Swapping residues in a nanobody against acyl carrier protein

The target was acyl carrier protein from Pseudomonadota.

Target sequence: MTNEEQSRTDIRRFVLEDLLLNDAASMPKDDESFLDTGTIDSTGVLEIVMFLEQSYKFKVLDRELVPENLDSIDRLVDFVKRKTHAA

Starting nanobody, numbered sequentially rather than by an antibody scheme: QVQLVESGGGSVQAGGSLRLSCAASGRTSSLAGTAWFRQAPGKERENVAVIYFWLGLTYYAESVKGRFTISRDNAKNTVYLQMNSLKPEDTAVYYCAAFDSDGPGDSGFGDPDYWGQGTQVTVSS

Backbone model:
Amino acid sequence: MTNEEQSRTDIRRFVLEDLLLNDAASMPKDDESFLDTGTIDSTGVLEIVMFLEQSYKFKVLDRELVPENLDSIDRLVDFVKRKTHAA
Amino acid sequence: QVQLVESGGGSVQAGGSLRLSCAASGRTSSLAGTAWFRQAPGKERENVAVIYFWLGLTYYAESVKGRFTISRDNAKNTVYLQMNSLKPEDTAVYYCAAFDSDGPGDSGFGDPDYWGQGTQVTVSS
Repeated sequence: MTNEEQSRTDIRRFVLEDLLLNDAASMPKDDESFLDTGTIDSTGVLEIVMFLEQSYKFKVLDRELVPENLDSIDRLVDFVKRKTHAA
Repeated sequence: QVQLVESGGGSVQAGGSLRLSCAASGRTSSLAGTAWFRQAPGKERENVAVIYFWLGLTYYAESVKGRFTISRDNAKNTVYLQMNSLKPEDTAVYYCAAFDSDGPGDSGFGDPDYWGQGTQVTVSS
């Protein structure tokens, strides 16, 4: 399993289990916006940020709190890839 | 490539209110947020309030919580600071600052990419 495949699995699990409380019907597709669909609110996005910081040992900067980095599972996976390769 | 222009400063008696505006122009599409800082004479500049544009989250210094409100007009590239219940210790030059999502740096709060010229707020007792 690639690092990208592993981070996607970890992020999906966190979203489903910790934020959606195992309500699989509410789970967004990997390319769906969290905030536009309303499946995950801004508080939930911040919980995802804390999860990423703990799991991958980087800090999310204030300037990085933008939808291009954080507003879907695909974007989170790409963001983790960028943060862990840029360090 | 981003210019920030503050307005709305002035003199007011303690207990009064002022509203500051920060108008942004130039390449504003990559801005992630805007903040207000202030600097009193002989003191270090301090962060007063922050707004993060996408999440809509706000932060306030403890000394201003419940009295100051930061807000944004999403259509106009303008951020406001509503200052109520003003005290003499709020006297300072207030600066608008902005964070570029593409900017350099690894600092947390208080490392903005762009700064305005400042506007004086004077609160008399």

Every structure and every effect on binding described here was a computer prediction, not a measurement.

The first candidate combined Leu55Met in CDR2 with Asp100Met and Gly105Ser in CDR3, and predicted binding was greatly reduced. The binder's Leu55 had rested against Ser42, Val45 and Leu46 on a target helix. Its Asp100 had formed a backbone hydrogen bond with target Arg63, while Gly105 only grazed the target. The new complex could not be modelled reliably, and no single swap could be blamed.

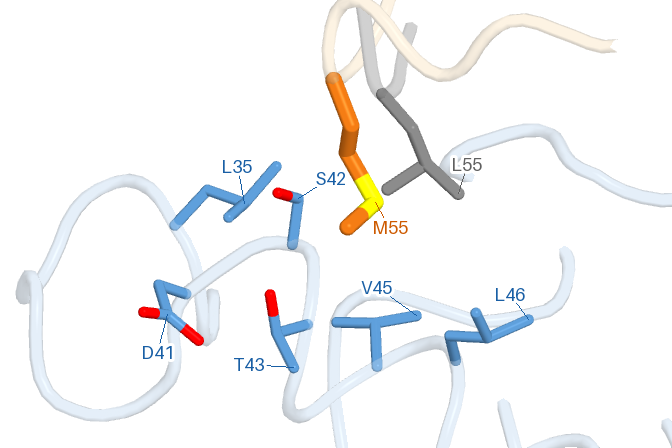
Leu55Met is shown near target Ser42, Val45 and Leu46, with the old side chain gray, the new one orange and target residues blue. Dashes in these pictures mark polar contacts in a single prediction; the description keeps to bonds found in a majority of the models.

Thr34Met, in CDR1, left predicted binding essentially unchanged. Neither threonine nor methionine made lasting contact with the target, which probably explained the tolerance. A backbone hydrogen bond between binder Pro104 and target Arg63 disappeared at no apparent cost.

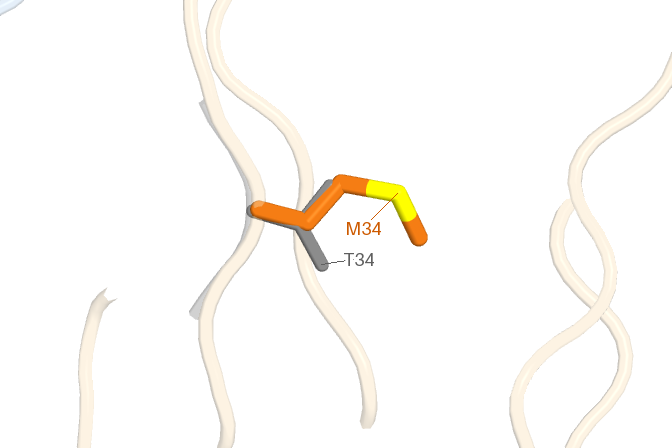
Thr34Met is shown with no target residue near enough to draw.

With Phe109Trp in CDR3, the design ranked about the same. The phenylalanine had lain against target Asp62 and shared a backbone hydrogen bond with it, whereas tryptophan found no stable contact. Binder Ser101 also left target Val66. These contacts at the CDR3 loop therefore seemed dispensable in the starting design.

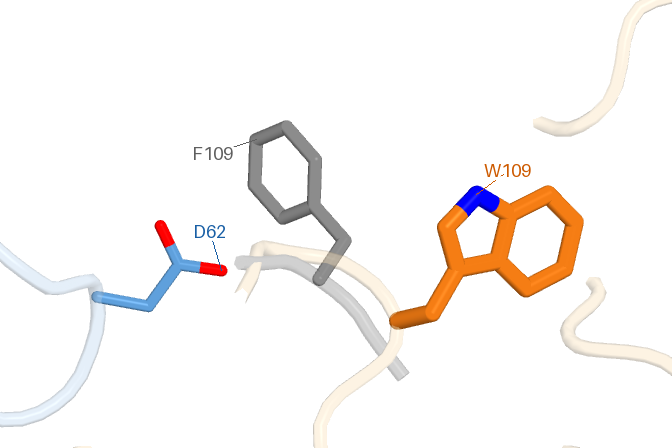
Phe109Trp is shown beside target Asp62.

The next candidate carried Leu55Met with the CDR3 swaps Ser101Gly and Asp111Glu, and computed binding went down sharply. Besides altering Leu55, it removed the serine side chain that had touched target Val66 and lengthened an acid that just brushed target Arg63. No dependable binding arrangement emerged. Methionine at 55 had now appeared in two poor candidates, suggesting that its long, flexible chain replaced leucine badly, though it was never tried alone.

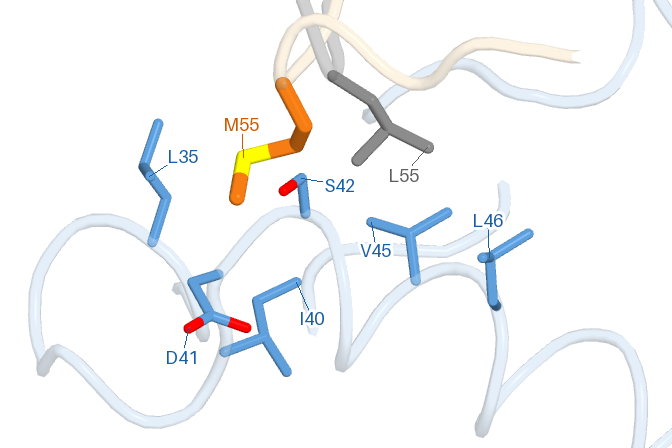
Leu55Met is shown with target residues including Ser42, Val45 and Leu46.

Gly108Ser, in CDR3, made no real difference to predicted binding. The glycine had skimmed target Asp62, and the serine skimmed both Asp62 and Lys59. There appeared to be room for a small polar side chain but little for it to grip. The binder's Pro104 again lost its backbone bond to target Arg63.

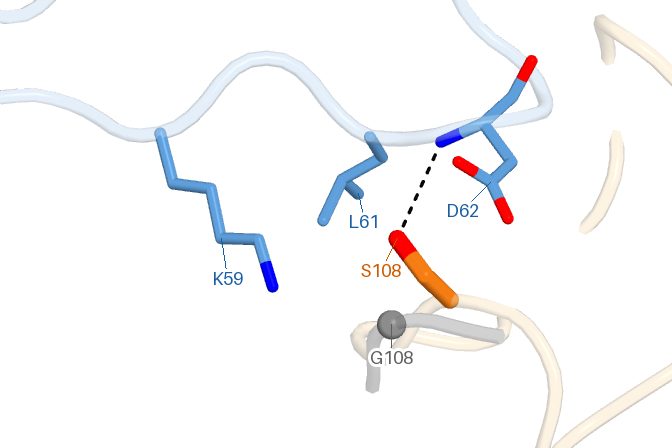
Gly108Ser is shown near target Lys59, Leu61 and Asp62.

Together, Ala32Val in CDR1, Trp54Phe and Phe109Trp were predicted to diminish binding. Binder Ala32 had sat against target Arg63. Trp54, in CDR2, had filled a largely hydrophobic patch formed by the target's Leu35, Val45, Leu65, Val66, Pro67, Leu70 and Asp71. The new placement was too uncertain to read. Since Phe109Trp had been neutral alone, suspicion fell on a smaller ring underfilling the patch or a branched valine crowding Arg63.

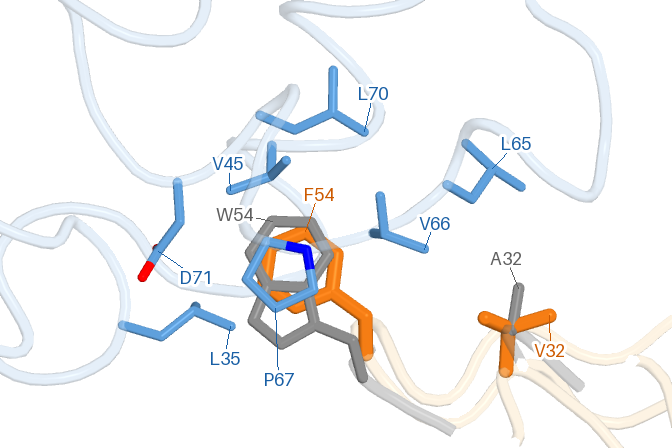
Trp54Phe and Ala32Val are shown with target residues including Leu35, Val45, Val66 and Leu70.

Trp54Arg on its own ranked worse. The broad contact of the indole ring gave way to a complex with no trustworthy orientation. Arginine is also large and might in principle pair with target Asp71, but putting a charge among leucines and valines means giving up favorable contact with water. The patch probably needed a wide nonpolar surface. The starting nanobody was still the best design so far.

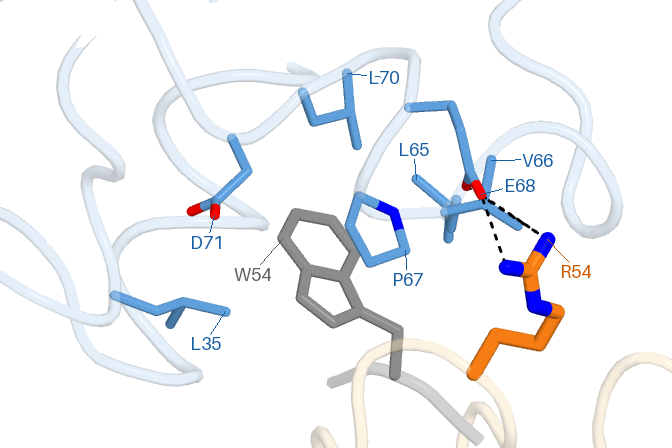
Trp54Arg is shown among target Leu35, Leu65, Val66, Pro67, Leu70 and Asp71.

Ser107Asp, in CDR3, improved predicted binding and was carried forward. The serine had grazed target Leu61, and the aspartate instead grazed target Arg63. Attraction between opposite charges may have helped, although no salt bridge was seen. Elsewhere, binder Leu55 gained contact with target Leu65, Tyr52 lost its hydrogen bond to target Asp62, and Leu57 left target Leu46. This mixed exchange did not clearly explain the gain.

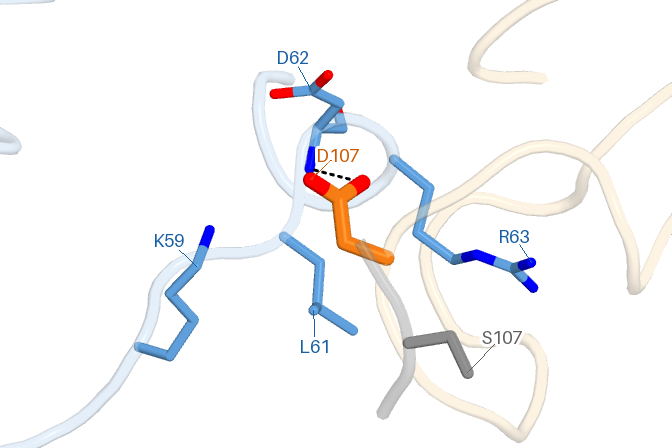
Ser107Asp is shown near target Lys59, Leu61, Asp62 and Arg63.

Computed binding fell steeply with Tyr59Phe in CDR2. In the best design so far, the hydroxyl of binder Tyr59 could account for its hydrogen bond to target Asp62. Phenylalanine lacks only that hydroxyl, and it kept no consistent contact. Binder Tyr52 regained its own bond to Asp62, while Leu55 slipped off target Leu46. A hydrogen-bond donor at 59 thus seemed valuable in this background, even with another tyrosine nearby.

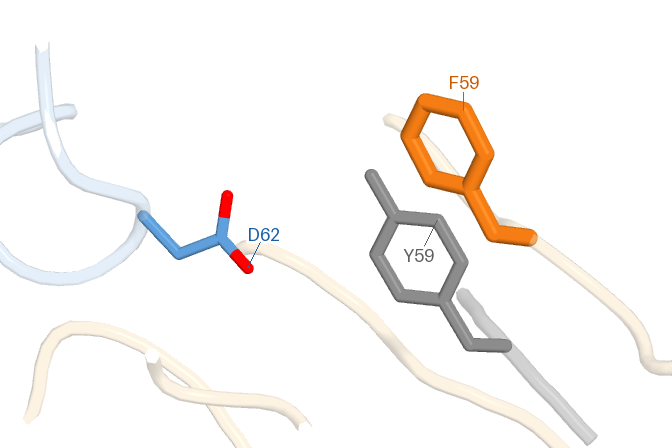
Tyr59Phe is shown beside target Asp62.

A candidate with Tyr52Arg and Leu55Ser in CDR2, plus Gly105Val, was predicted to destabilize the complex greatly. Binder Tyr52 had leaned on target Asp62 and Arg63, Leu55 on Ser42, Leu46 and Leu65, and Gly105 had just reached Leu61. No reliable structure resulted. Serine gave up leucine's hydrophobic surface, arginine risked repelling Arg63, and valine restricted a flexible loop, so any of them could have contributed.

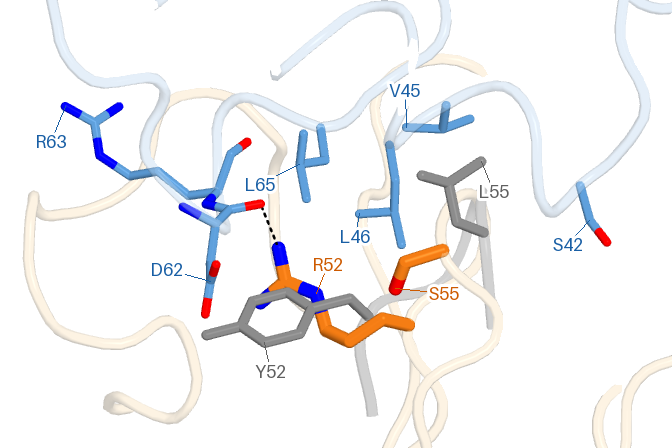
Leu55Ser and Tyr52Arg are shown with target Ser42, Val45, Leu46, Asp62, Arg63 and Leu65.

Tyr52Thr, joined by Phe99Leu and Pro104Asp in CDR3, ranked better, and this candidate became the best design so far. Where the binder's Phe99 had met only target Arg63, leucine met both Asp62 and Arg63. Thr52 lost the tyrosine's contacts, and Asp104 stayed on the fringe of Arg63, as proline had. Binder Asp100 and Gly105 gained backbone hydrogen bonds to Arg63 while Asp111 lost one. Binder Leu57 returned to target Leu46, and Leu55 left Leu65. CDR3 may have settled more comfortably around the arginine, but this candidate alone could not show which swap mattered.

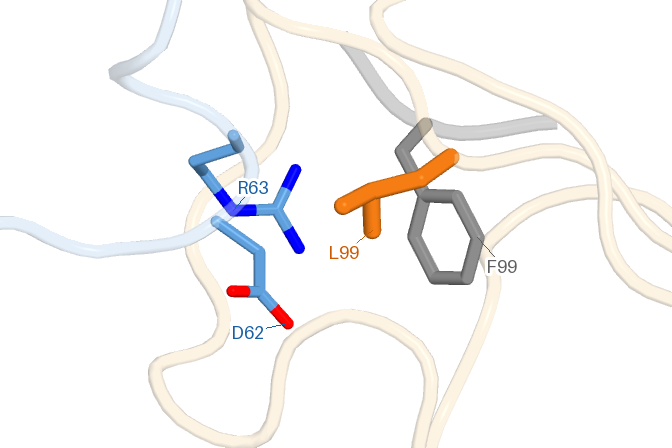
Phe99Leu is shown beside target Asp62 and Arg63.

Predicted binding was much reduced by Leu99Phe, Asp104Gly and Asp106Met, all in CDR3. The restored phenylalanine touched target Arg63 but not Asp62. Met106 only brushed target Leu61 and Arg63, whereas the aspartate had sat against Leu61, and position 104 remained peripheral. Binder Phe109 also lost its backbone bond to Asp62. The loop seemed to fit less closely overall.

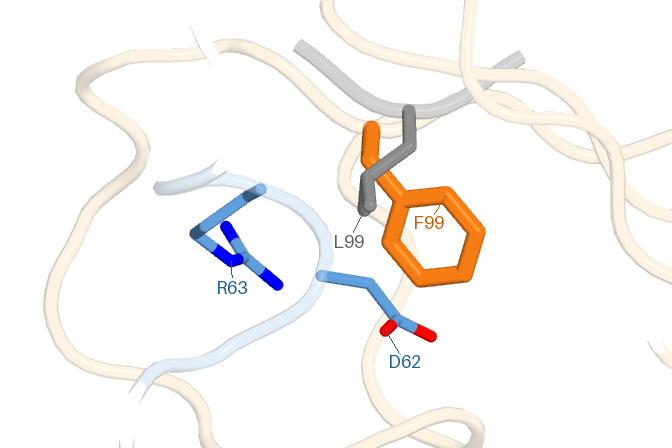
Leu99Phe is shown with target Asp62 and Arg63.

Leu99Phe alone also ranked far worse. Again the ring reached target Arg63 without Asp62, and backbone hydrogen bonds vanished between binder Gly105 and Arg63 and between binder Phe109 and Asp62. New contacts from binder Thr52 and Tyr59 to Asp62, including a hydrogen bond from Tyr59, did not compensate. This single reversal showed that leucine mattered in this design, probably because its smaller side chain let CDR3 close around both target residues.

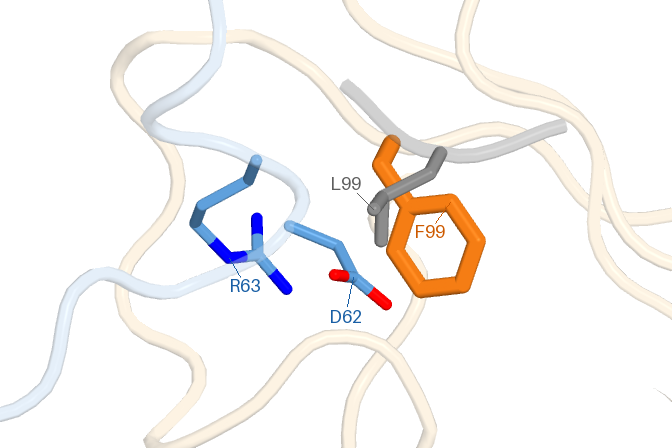
The single swap Leu99Phe is shown next to target Asp62 and Arg63.

Combining Leu99Phe with Gly108Asp and Phe109Trp sent computed binding far down. Binder Phe99 now hardly reached target Arg63. Asp108 hydrogen-bonded to the backbone of target Asp62 but brought two negative charges close together, and Trp109 touched Asp62 without the earlier backbone bond. Binder Asp100 and Gly105 lost their backbone bonds to Arg63, while Asp111 gained one. Repulsion may have hurt, but Leu99Phe had already caused a large drop by itself.

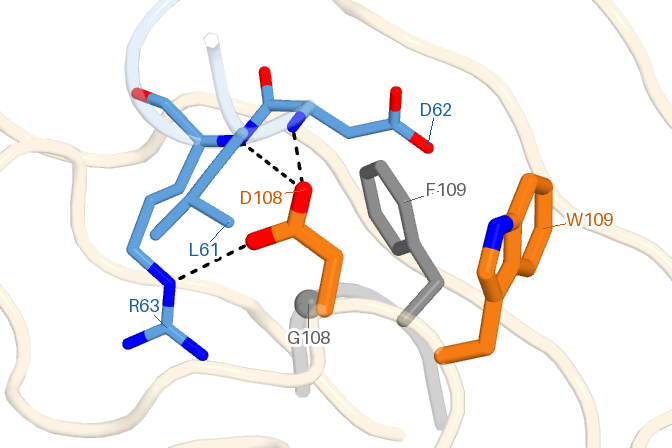
Gly108Asp and Phe109Trp are shown near target Leu61, Asp62 and Arg63.

Asp106His was predicted to diminish binding. The binder's aspartate had nestled against target Leu61, which histidine scarcely touched. Binder Trp54 also lost contact with target Leu65, and Phe109 lost its backbone bond to Asp62. As methionine had loosened the Leu61 contact too, a compact side chain probably suited this spot, though loss of the negative charge could also have mattered.

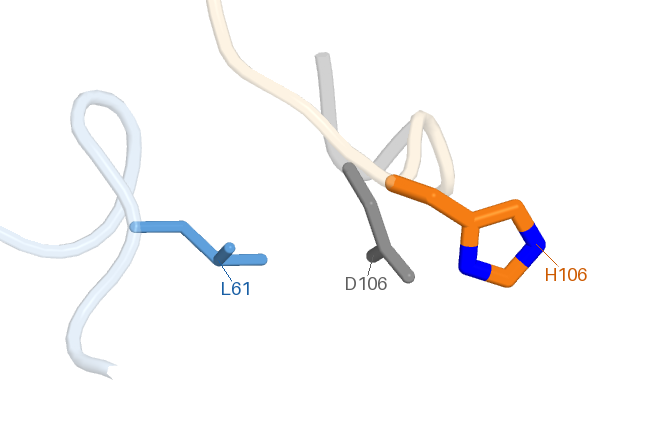
Asp106His is shown beside target Leu61.

The candidate with Thr34Met, Phe53Leu in CDR2 and Asp107Ser left predicted binding about where it was, and was not carried forward. None of these positions held a persistent target contact before or after. Binder Asp104 gained a backbone bond to target Arg63, while the contacts of Trp54 with target Leu65 and of Phe109's backbone with Asp62 were lost. The earlier benefit of Asp107 may have depended on its surroundings, or the accompanying swaps may have masked its removal.

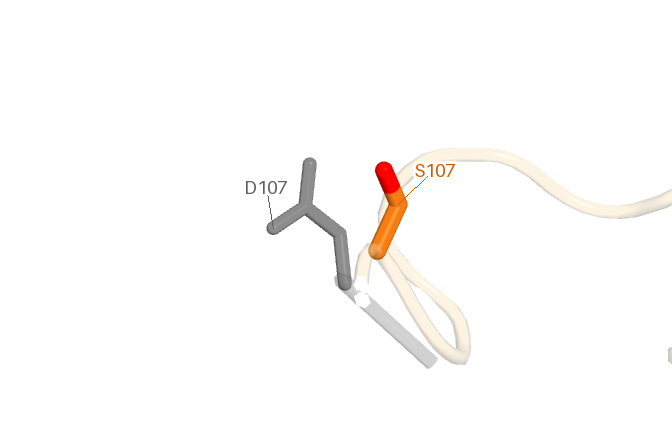
Asp107Ser is shown with no target residue within drawing range.

Thr52Tyr, Phe53Leu and Leu57Ile, all in CDR2, were predicted to boost binding, giving a new best design so far. Unlike threonine, the returning tyrosine hydrogen-bonded to target Asp62 and lay against both Asp62 and Leu65. Ile57 kept leucine's contact with target Leu46, Leu53 made no lasting contact, and binder Phe109 let go of Asp62. Tyrosine, with a hydroxyl for the acid and a ring for the leucine, was a plausible source of the gain. However, it was not isolated, and an earlier candidate had ranked better while losing it.

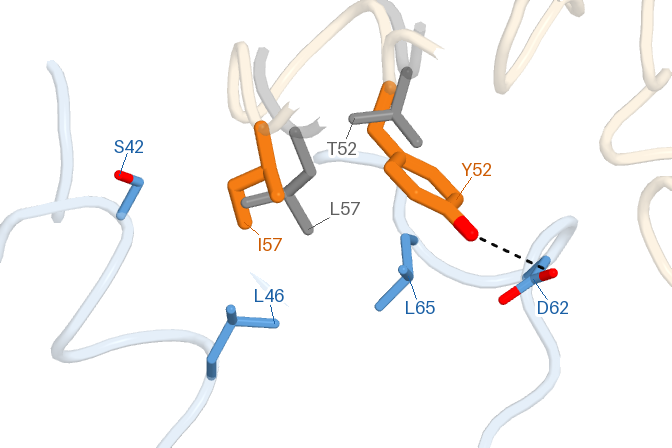
Leu57Ile and Thr52Tyr are shown with target Ser42, Leu46, Asp62 and Leu65.

With Leu55Ile and the CDR3 swaps Ser101Asn and Gly103Leu, computed binding went down. Isoleucine, which branches nearer the backbone than leucine, traded target Ser42 and Val45 for Leu46. Binder Asn101 kept target Val66 and added Arg63, and Leu103 formed a backbone hydrogen bond to Arg63, which glycine had only grazed. The extra contacts were not enough, possibly because position 55 fitted the helix less well.

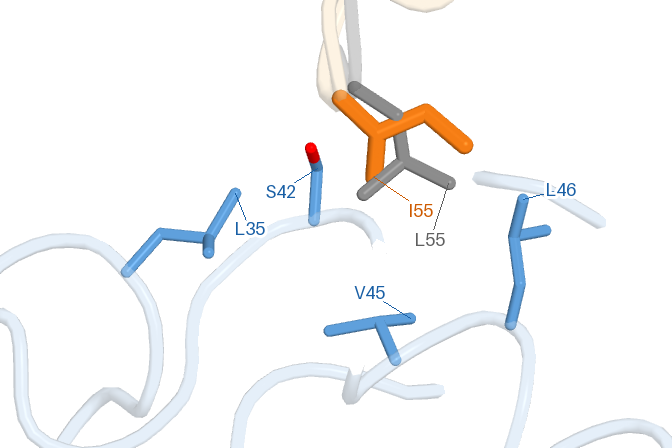
Leu55Ile is shown near target Leu35, Ser42, Val45 and Leu46.

The best design overall carried Phe53Leu, Leu57Ile, Phe99Leu, Pro104Asp and Ser107Asp, with Tyr52 restored. It ranked far better than the starting nanobody, and its interface was predicted with confidence.

Final sequence: QVQLVESGGGSVQAGGSLRLSCAASGRTSSLAGTAWFRQAPGKERENVAVIYLWLGITYYAESVKGRFTISRDNAKNTVYLQMNSLKPEDTAVYYCAALDSDGDGDDGFGDPDYWGQGTQVTVSS

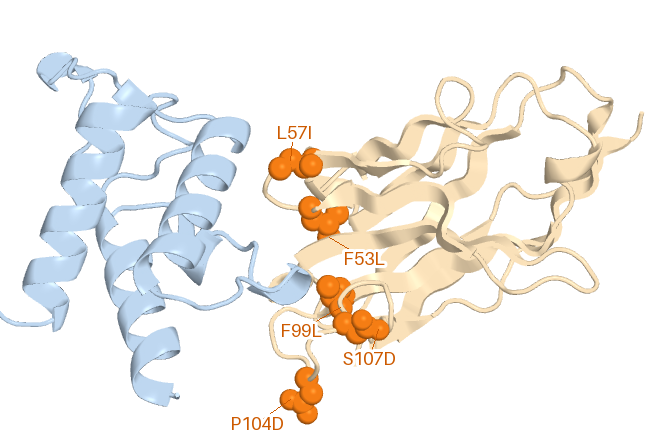
The whole final complex is shown with the target pale blue, the binder pale orange and side chains that differ from the start as orange spheres.

The predictions favored a binder that covered the target's hydrophobic surface with CDR2. That meant a large aromatic residue, Trp54, in the patch around target Val45, Leu65, Val66 and Leu70, with Leu55 against target Ser42 and Val45 and an aliphatic residue at 57 against Leu46. Arginine at 54 was disfavored. Every candidate that replaced Leu55 also ranked worse, although all carried other swaps.

Around target Asp62 and Arg63, the predictions favored hydrogen-bond donors and a close-fitting loop. The clearest evidence supported leucine over phenylalanine at binder position 99 and tyrosine over phenylalanine at 59, although Tyr59 was not among the final contacts. Tyr52 supplied the final hydrogen bond to Asp62, and the Gly105 backbone bonded to Arg63. Small binder residues completed the fit, with Ala32 on Arg63, Ser101 on Val66 and Asp106 on Leu61. Histidine at 106 was disfavored and, less certainly, so was an acid at 108 beside Asp62. Extra contacts alone did not ensure better predicted binding, especially when the fit at 55 or 99 was disturbed.